# Tuning a minibinder against a Bacteroidota RNA-binding protein

The target is an RNA-binding protein from Bacteroidota, or possibly one domain of it. The site lies near its N-terminus, where a loop leads into a helical surface of hydrophobic residues and lysines.

Target sequence: MRRSNTRSISEVIKEYVEAFKLKGKLGEVKVINGWSDVVGEKIAARTLEIKIFNRKLYVKIQSSIIRQELFMIRTELVKRLNEKAGDNVIDDLAFF

Starting 82-residue binder: SPWTERTFLRLARALAERLRRAGNRLDVDRLGEGVEVTLYEPDPDRPDDPDAFVEVFHQVFGPEEITEASFLNALLKMSEAQ

Here is the predicted structure of the unmutated complex.
């Protein structure tokens, strides 16, 4: 039995994302892609590694002074990163 | 965490199959929006060929190497298509 006659690529992708539970992974990519926009070029240049695990963003920063400055505004960074991603992706941020 | 090879192959094959089915039903007008999609007809002799996914991926997203990051970024691009 035929079901649907015309499907947009966006509709196919949205259904695929839902079927394979990829929404969380896509959100994580959006957060990571948004890091440099949120912290700016100088801090992005000092970022050696960035990853997400269990809703927590882990960022390796080359400079201890920058790590301390970013730690002081940690809550605002989480808010801005989630806003950039358009979803509530992370709830914490850690530096190492 | 990175996908295992098995998980990636399962996801990639499922995406390729869905795009192939939709390609037989896609509106031609979408080709004029700066996105060119050419979907392969299934090869009845090799229905599970992983190279078929690579060909569809490259035609939609260019000759970029397929990684977890590039695959997910491509999905974002396609899900946001107008």
């Amino acid at each position: 039995m035929r079901r649907s006659n015309t499907r947009s690529i966006s509709e196919v992708i949205k259904e695929y994302v839902e079927a394979f539970k990829l929404k969380g992974k896509l959100g994580e990519v959006k957060v990571i892609n948004g890091w440099s926009d949120v912290v700016g070029e100088k801090i992005a240049a000092r970022t050696l590694e960035i990853k997400i695990f269990n809703r927590k963003l882990y960022v390796k920063i080359q400079s201890s002074i920058i790590r301390q400055e970013l730690f002081m505004i940690r809550t605002e960074l989480v808010k801005r990163l989630n806003e950039k991603a358009g979803d509530n992706v992370i709830d914490d941020l850690a530096f190492f | 965490s990175p996908w295992t090879e098995r998980t990636f192959l399962r996801l990639a094959r499922a995406l390729a199959e869905r795009l192939r089915r939709a390609g037989n039903r896609l509106d031609v007008d979408r080709l004029g929006e700066g996105v060119e999609v050419t979907l392969y007809e299934p090869d009845p002799d090799r229905p599970d060929d992983p190279d078929a996914f690579v060909e569809v991926f490259h035609q939609v997203f260019g000759p970029e190497e397929i990684t977890e990051a590039s695959f997910l970024n491509a999905l974002l691009k396609m899900s946001e298509a107008q």

All structures and binding changes here are a model's predictions, not observations. Each candidate carries substitutions in the best binder so far, called the template.

## The two binder helices and the first strand

Candidate 1 changes arginine 18 to alanine, arginine 30 to glutamate and methionine 78 to isoleucine. Arg18 rests on target Tyr16, Met78 covers target Ile9 and Ile13, and Arg30 has no regular partner. Predicted binding is greatly reduced, with no reliable placement of the binder. Shortening one contact residue or branching the other may spoil the fit.

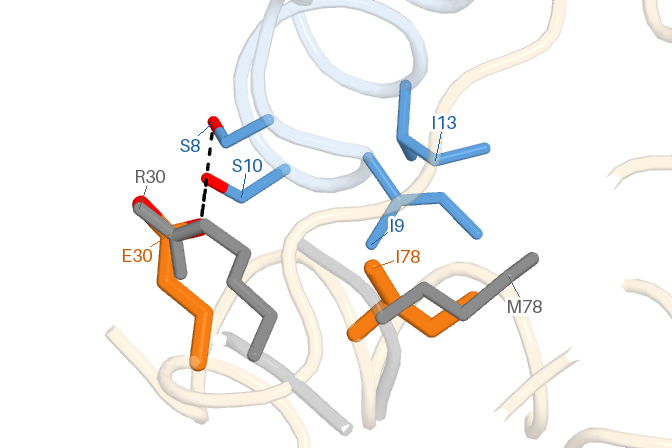
Methionine 78 to isoleucine and arginine 30 to glutamate, with old side chains gray, new ones orange, and target residues including Ile9 and Ile13 blue. Only one of the repeated predictions is pictured each time, with dashes for its possible hydrogen bonds; the discussion ignores those that don't recur across predictions.

Candidate 2 changes alanine 14 to lysine, leucine 15 to proline and glutamate 80 to valine. Ala14 meets target Phe20, Leu15 meets target Ile13 and Tyr16, and Glu80 grazes target Lys30. The modelled interaction gets much weaker, and the pose is uncertain. Proline, lacking a backbone amide hydrogen, plausibly disrupts the first helix.

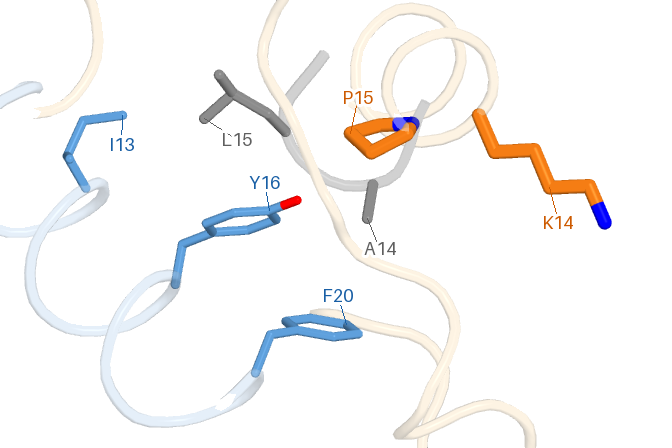
Leucine 15 to proline and alanine 14 to lysine, with target Ile13, Tyr16 and Phe20.

Candidate 3 takes leucine 19 to isoleucine, arginine 25 to alanine and asparagine 73 to aspartate. Leu19 touches target Val12, Arg25 lies near target Arg2, and Asn73 hydrogen-bonds to target Asn33. The calculation strongly disfavors it and finds no dependable pose. Any relief of charge repulsion is apparently outweighed.

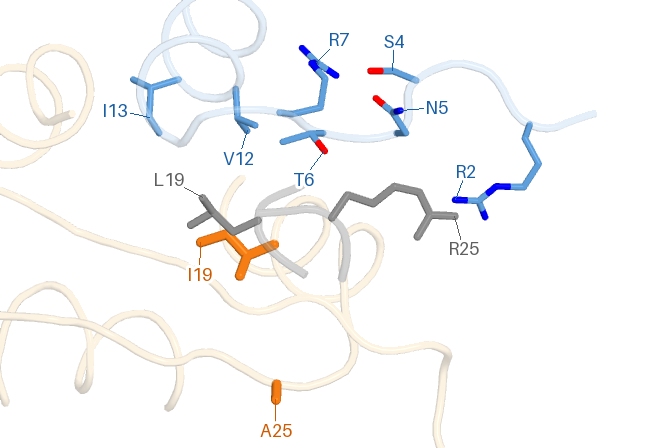
Arginine 25 to alanine and leucine 19 to isoleucine, overlaid on the template's pose, with target Arg2 and Val12.

Candidate 4 combines arginine 18 to alanine and methionine 78 to isoleucine with serine 79 to threonine. Ser79 touches target Ile13 and has a backbone hydrogen bond with target Ser10. Predicted binding is sharply reduced, and placement is again unclear. Suspicion falls on the pair shared with candidate 1, though neither substitution is isolated.

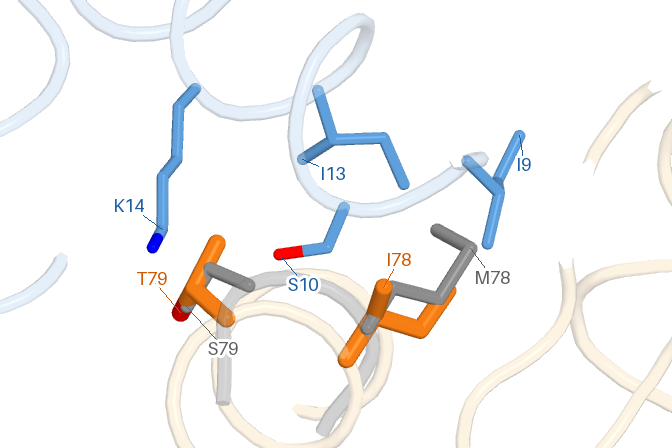
Methionine 78 to isoleucine and serine 79 to threonine, with target Ile9, Ser10 and Ile13.

Candidate 5 changes arginine 10 to tyrosine, leucine 72 to glutamate and leucine 75 to tryptophan. Arg10 skims target Phe20, Leu72 lies against target Lys25, Leu26 and Val29, and Leu75 against target Ile13 and Tyr16. It is expected to be a much weaker binder. No clear pose emerges, perhaps because charge and bulk intrude on a hydrophobic patch.

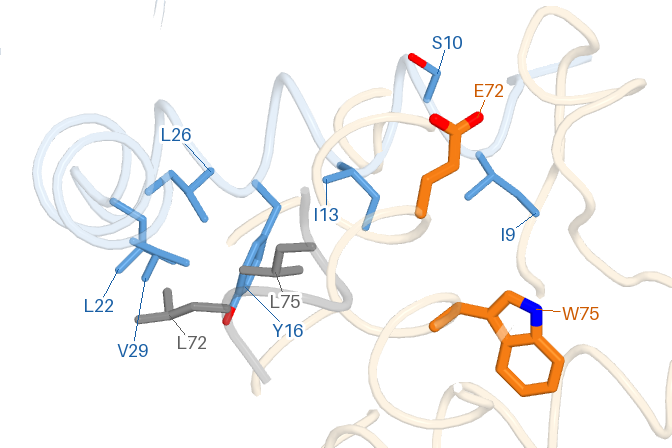
Leucine 75 to tryptophan and leucine 72 to glutamate, overlaid on the template's pose, with target Ile13, Tyr16 and Leu26.

Candidate 6 carries arginine 25 to lysine, leucine 76 to tyrosine and alanine 81 to valine. Arg25 neighbors target Arg2, Leu76 leans on target Lys30, and Ala81 has no lasting contact. The modelled interaction gets weaker, and its geometry is unresolved. Tyrosine may be too large for the leucine's place.

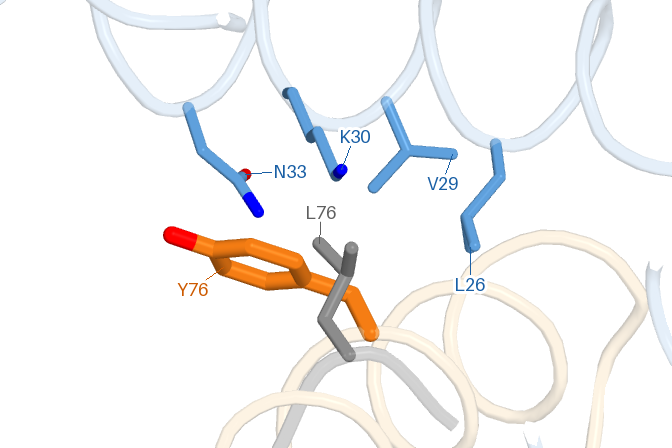
Leucine 76 to tyrosine, with target Leu26, Val29, Lys30 and Asn33.

## The binder's loops and first helix

Candidate 7 changes serine 1 to isoleucine and glutamate 80 to aspartate. The originals only brush target Lys25 and Lys30, respectively. Predicted binding is reduced. Ile1 gains a backbone hydrogen bond with target Lys25 while Asp80 falls out of contact, which does not readily explain the result.

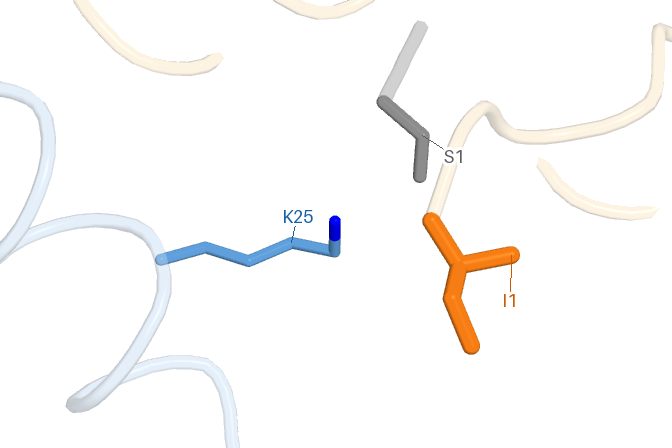
Serine 1 to isoleucine, with target Lys25.

Candidate 8 takes leucine 19 to valine, arginine 21 to valine and arginine 30 to tyrosine. Only Leu19 has a consistent partner, target Val12. The calculation strongly disfavors it and cannot settle on a pose. As in candidate 3, a beta-branched residue at position 19 may suit the helix poorly.

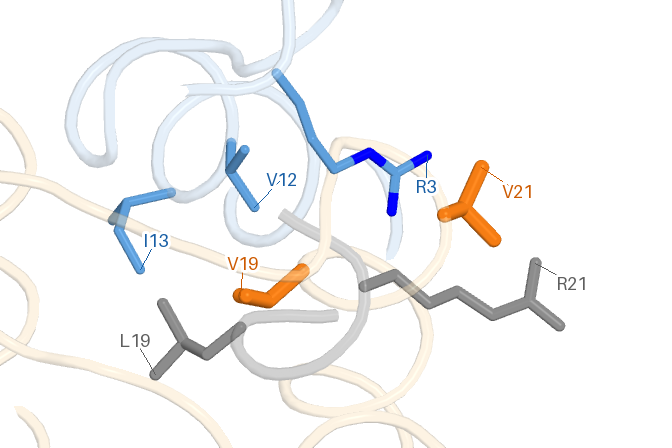
Leucine 19 to valine and arginine 21 to valine, with target Arg3, Val12 and Ile13.

Candidate 9 changes alanine 12 to valine, asparagine 24 to tyrosine and glutamate 33 to arginine. Ala12 grazes target Tyr16, and the others make no persistent contact. Predicted binding is improved, and this becomes the template. Tyr24 now lies on target Ile9, which binder Leu26 releases, while Val12 and Arg33 add no contacts. The ring's hydrophobic surface is the likeliest contributor, though it is not tested alone.

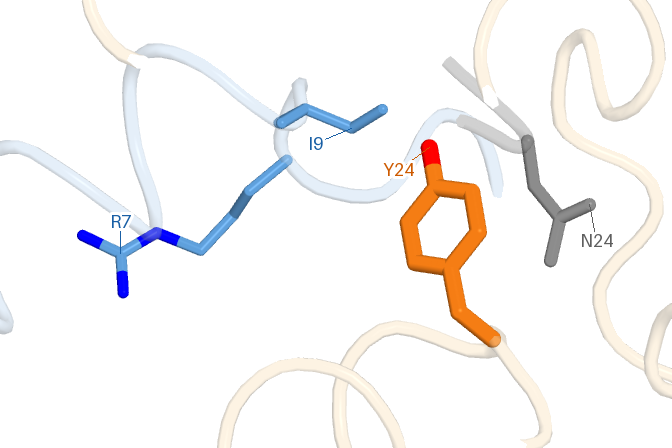
Asparagine 24 to tyrosine, with the old binder overlaid on the new pose beside target Arg7 and Ile9.

Candidate 10 carries glutamate 5 to glutamine, valine 12 to glycine and arginine 18 to valine. Glu5 has no regular partner, Val12 skims target Tyr16, and Arg18 rests on it. The modelled interaction gets much weaker. Val18 still meets that ring and binder Ala22 reaches target Val12, but binder Ser1, Leu15 and Leu19 lose target Lys25, Ile13 and Val12, respectively. Flexible glycine may loosen the helix.

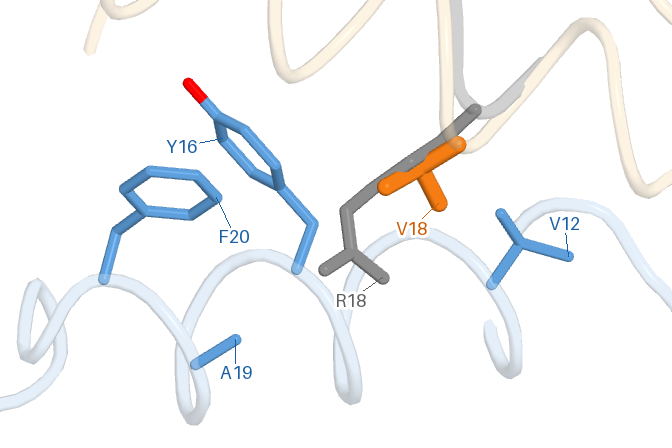
Arginine 18 to valine, with target Val12, Tyr16 and Phe20.

## Around target Ile9, Ile13 and Tyr16

Candidate 11 changes aspartate 48 to glycine and methionine 78 to phenylalanine. Asp48 has no lasting contact, while Met78 covers target Ile9 and Ile13. Predicted binding is essentially unchanged, so the template stays. Phe78 keeps both contacts and adds a backbone hydrogen bond with target Ser10, Gly48 brushes target Thr6, and binder Leu15 loses target Ile13. The gains and loss may cancel.

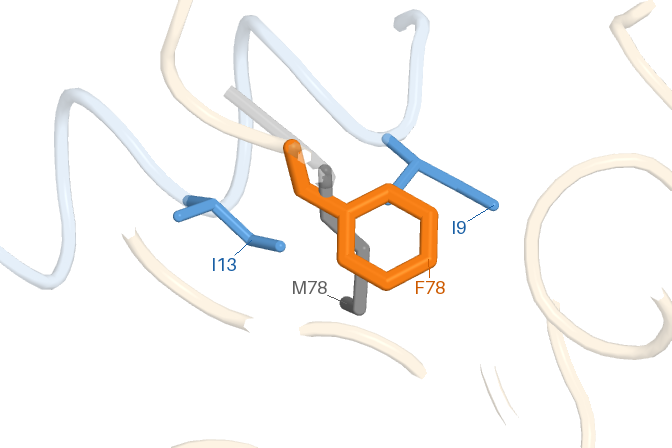
Methionine 78 to phenylalanine, with target Ile9 and Ile13.

Candidate 12 takes phenylalanine 71 to tyrosine and serine 79 to alanine. Phe71 touches target Tyr16, and Ser79 engages target Ser10 and Ile13. It is favored by the calculation and becomes the template. Tyr71 hydrogen-bonds to target Tyr16, and Ala79 nestles against target Ser10 and Ile13. Binder Leu19, Ala22 and Tyr24 gain contacts with target Ile9, Asn5 and Ser8, while binder Ser1, Trp3 and Leu15 lose some. The added hydroxyl and alanine's preference for helices could both help.

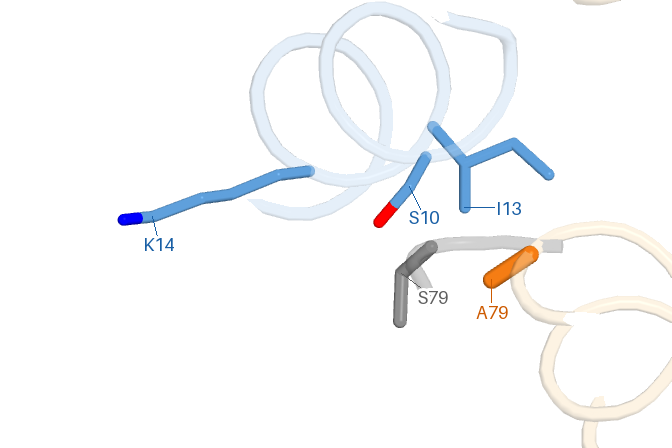
Serine 79 to alanine, with target Ser10, Ile13 and Lys14.

Candidate 13 changes leucine 15 to tryptophan, tyrosine 24 to threonine and alanine 69 to tryptophan. Leu15 touches target Tyr16, and Ala69 has no regular partner. Tyr24 spans target Asn5, Ser8 and Ile9 and hydrogen-bonds to the target's Arg7 backbone. Predicted binding is greatly reduced. Trp15 retains its contact and Trp69 reaches target Val29, Ile32 and Asn33, but Thr24 keeps only target Ile9, and binder Ala22 and Pro42 release target Asn5. Losing hold of the loop probably outweighs the added packing.

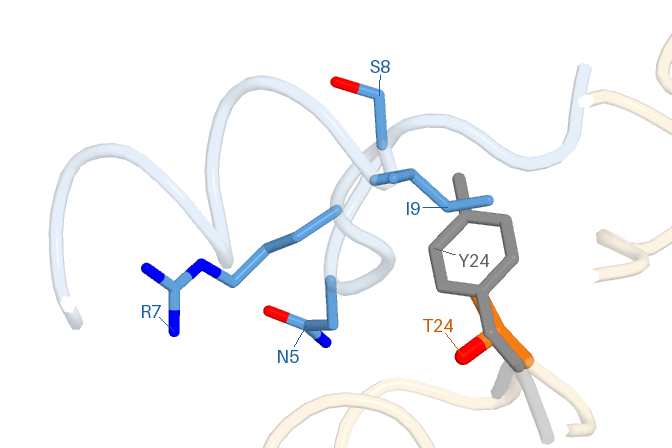
Tyrosine 24 to threonine, with target Asn5, Arg7, Ser8 and Ile9.

Candidate 14 carries tryptophan 3 to phenylalanine, arginine 18 to valine and threonine 38 to isoleucine. Only Arg18 has a consistent partner, target Tyr16. The modelled interaction gets stronger, and all three enter the template. Val18 merely grazes target Val12, the others remain unengaged, and binder Leu19 loses target Ile9, so the contacts do not explain the gain. Valine 18 now seems an unlikely sole cause of candidate 10's decline.

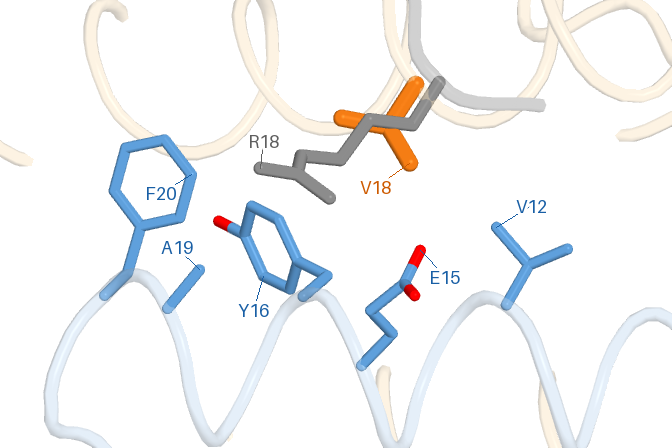
Arginine 18 to valine, with target Val12, Glu15 and Tyr16.

## The polar contacts and their neighbors

Candidate 15 changes leucine 11 to alanine, asparagine 73 to serine and glutamine 82 to serine. Leu11 covers target Phe20, Asn73 hydrogen-bonds to target Asn33, and Gln82 touches target Ile9 and bonds to its backbone. It is expected to be a much weaker binder. Ala11 keeps a backbone hydrogen bond with target Tyr16 but loses Phe20, and both serines make only glancing contact. The side chains seem too short, despite contacts gained elsewhere.

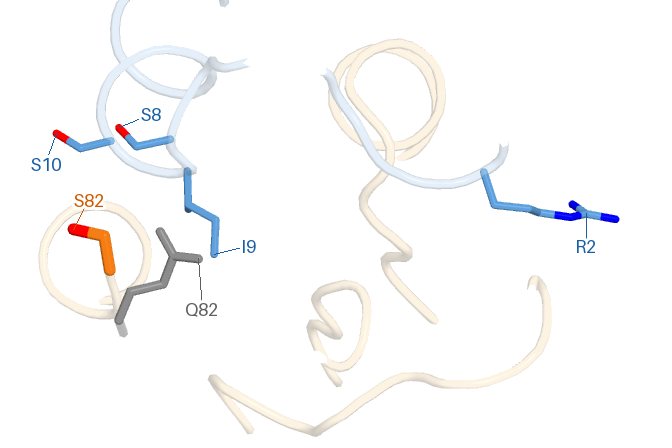
Glutamine 82 to serine, with target Ser8, Ile9 and Ser10.

Candidate 16 takes tyrosine 24 to histidine and asparagine 73 to leucine, at the contacts with the target's loop and Asn33. Predicted binding is reduced. His24 keeps target Arg7 and Ile9 but not Asn5 or Ser8, and Leu73 trades its hydrogen bond for packing against target Val29. Binder Gln82 also loses its hydrogen bond. The smaller ring and missing polar links may share the blame.

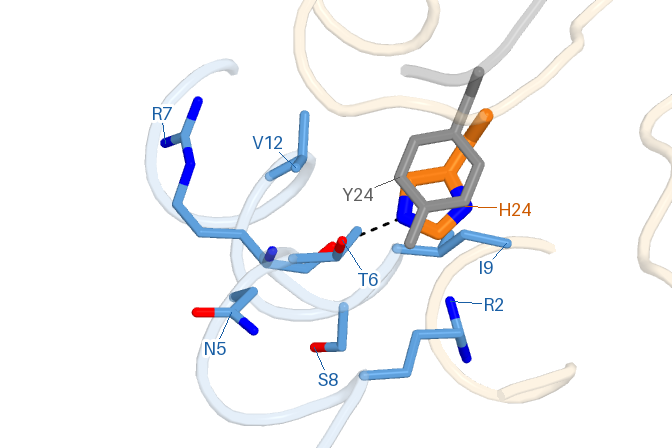
Tyrosine 24 to histidine, with target Asn5, Arg7, Ser8 and Ile9.

Candidate 17 carries alanine 22 to glutamine, glutamate 68 to tyrosine and tyrosine 71 to methionine. Ala22 has a backbone hydrogen bond with target Asn5, Glu68 a salt bridge with target Lys25, and Tyr71 its bond to target Tyr16. The calculation strongly disfavors it, leaving no trustworthy pose. Removing the charge and the position 71 hydroxyl together is a plausible cause.

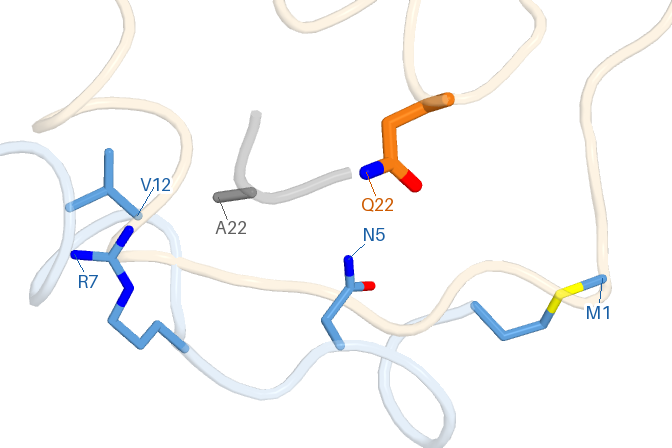
Alanine 22 to glutamine, overlaid on the template's pose, with target Asn5, Arg7 and Val12.

Candidate 18 changes leucine 11 to arginine, alanine 14 to proline and tyrosine 71 to phenylalanine. Leu11 and Ala14 touch target Phe20, and Tyr71 bonds to target Tyr16. The modelled interaction gets much weaker. Arg11 keeps only its backbone bond with target Tyr16, and Phe71 disengages. Pro14 still meets target Phe20 but may distort the helix, compounding those losses.

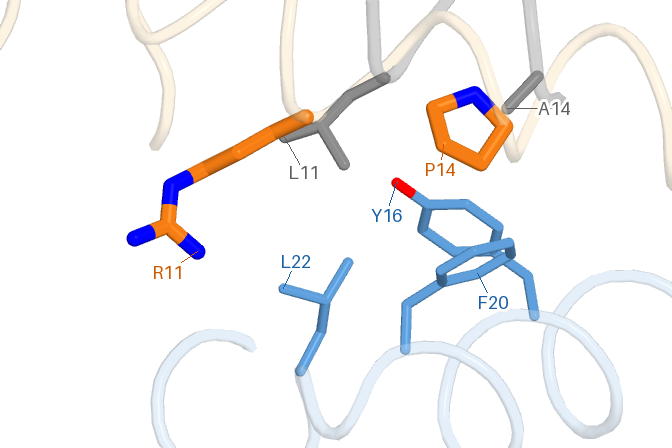
Leucine 11 to arginine and alanine 14 to proline, with target Tyr16, Phe20 and Leu22.

## The whole interface

The best design is candidate 14, with a confidently modelled interface and predicted binding greatly improved over the start. It carries forward Val12, Tyr24 and Arg33, then Tyr71 and Ala79, then Phe3, Val18 and Ile38.

Final sequence: SPFTERTFLRLVRALAEVLRRAGYRLDVDRLGRGVEVILYEPDPDRPDDPDAFVEVFHQVFGPEEITEASYLNALLKMAEAQ

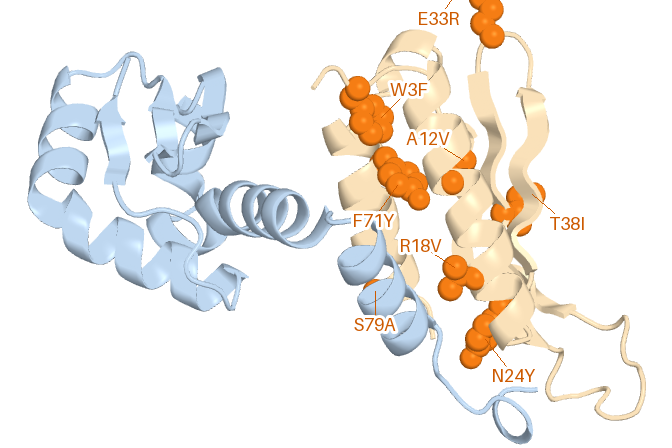
The final complex, with the target pale blue, the binder pale orange and side chains that differ from the start as orange spheres.

The predictions favor a hydrophobic binder face, with leucines at 11, 15, 19, 72, 75 and 76 and alanines at 14 and 79 covering the target's helical surface around Ile13, Tyr16, Phe20 and Leu26. Around it they favor tyrosine at 24 against the target's loop, tyrosine at 71 for target Tyr16, glutamate at 68 for target Lys25, asparagine at 73 for target Asn33, and glutamine at 82 for the target's Ile9 backbone. Position 78 appears to accept methionine or phenylalanine.

They disfavor proline or glycine in the first helix, beta-branching at 19 or 78, a smaller residue at 24, and charged, tiny or bulky replacements for the interface leucines. Because every candidate combines substitutions, each preference remains an inference.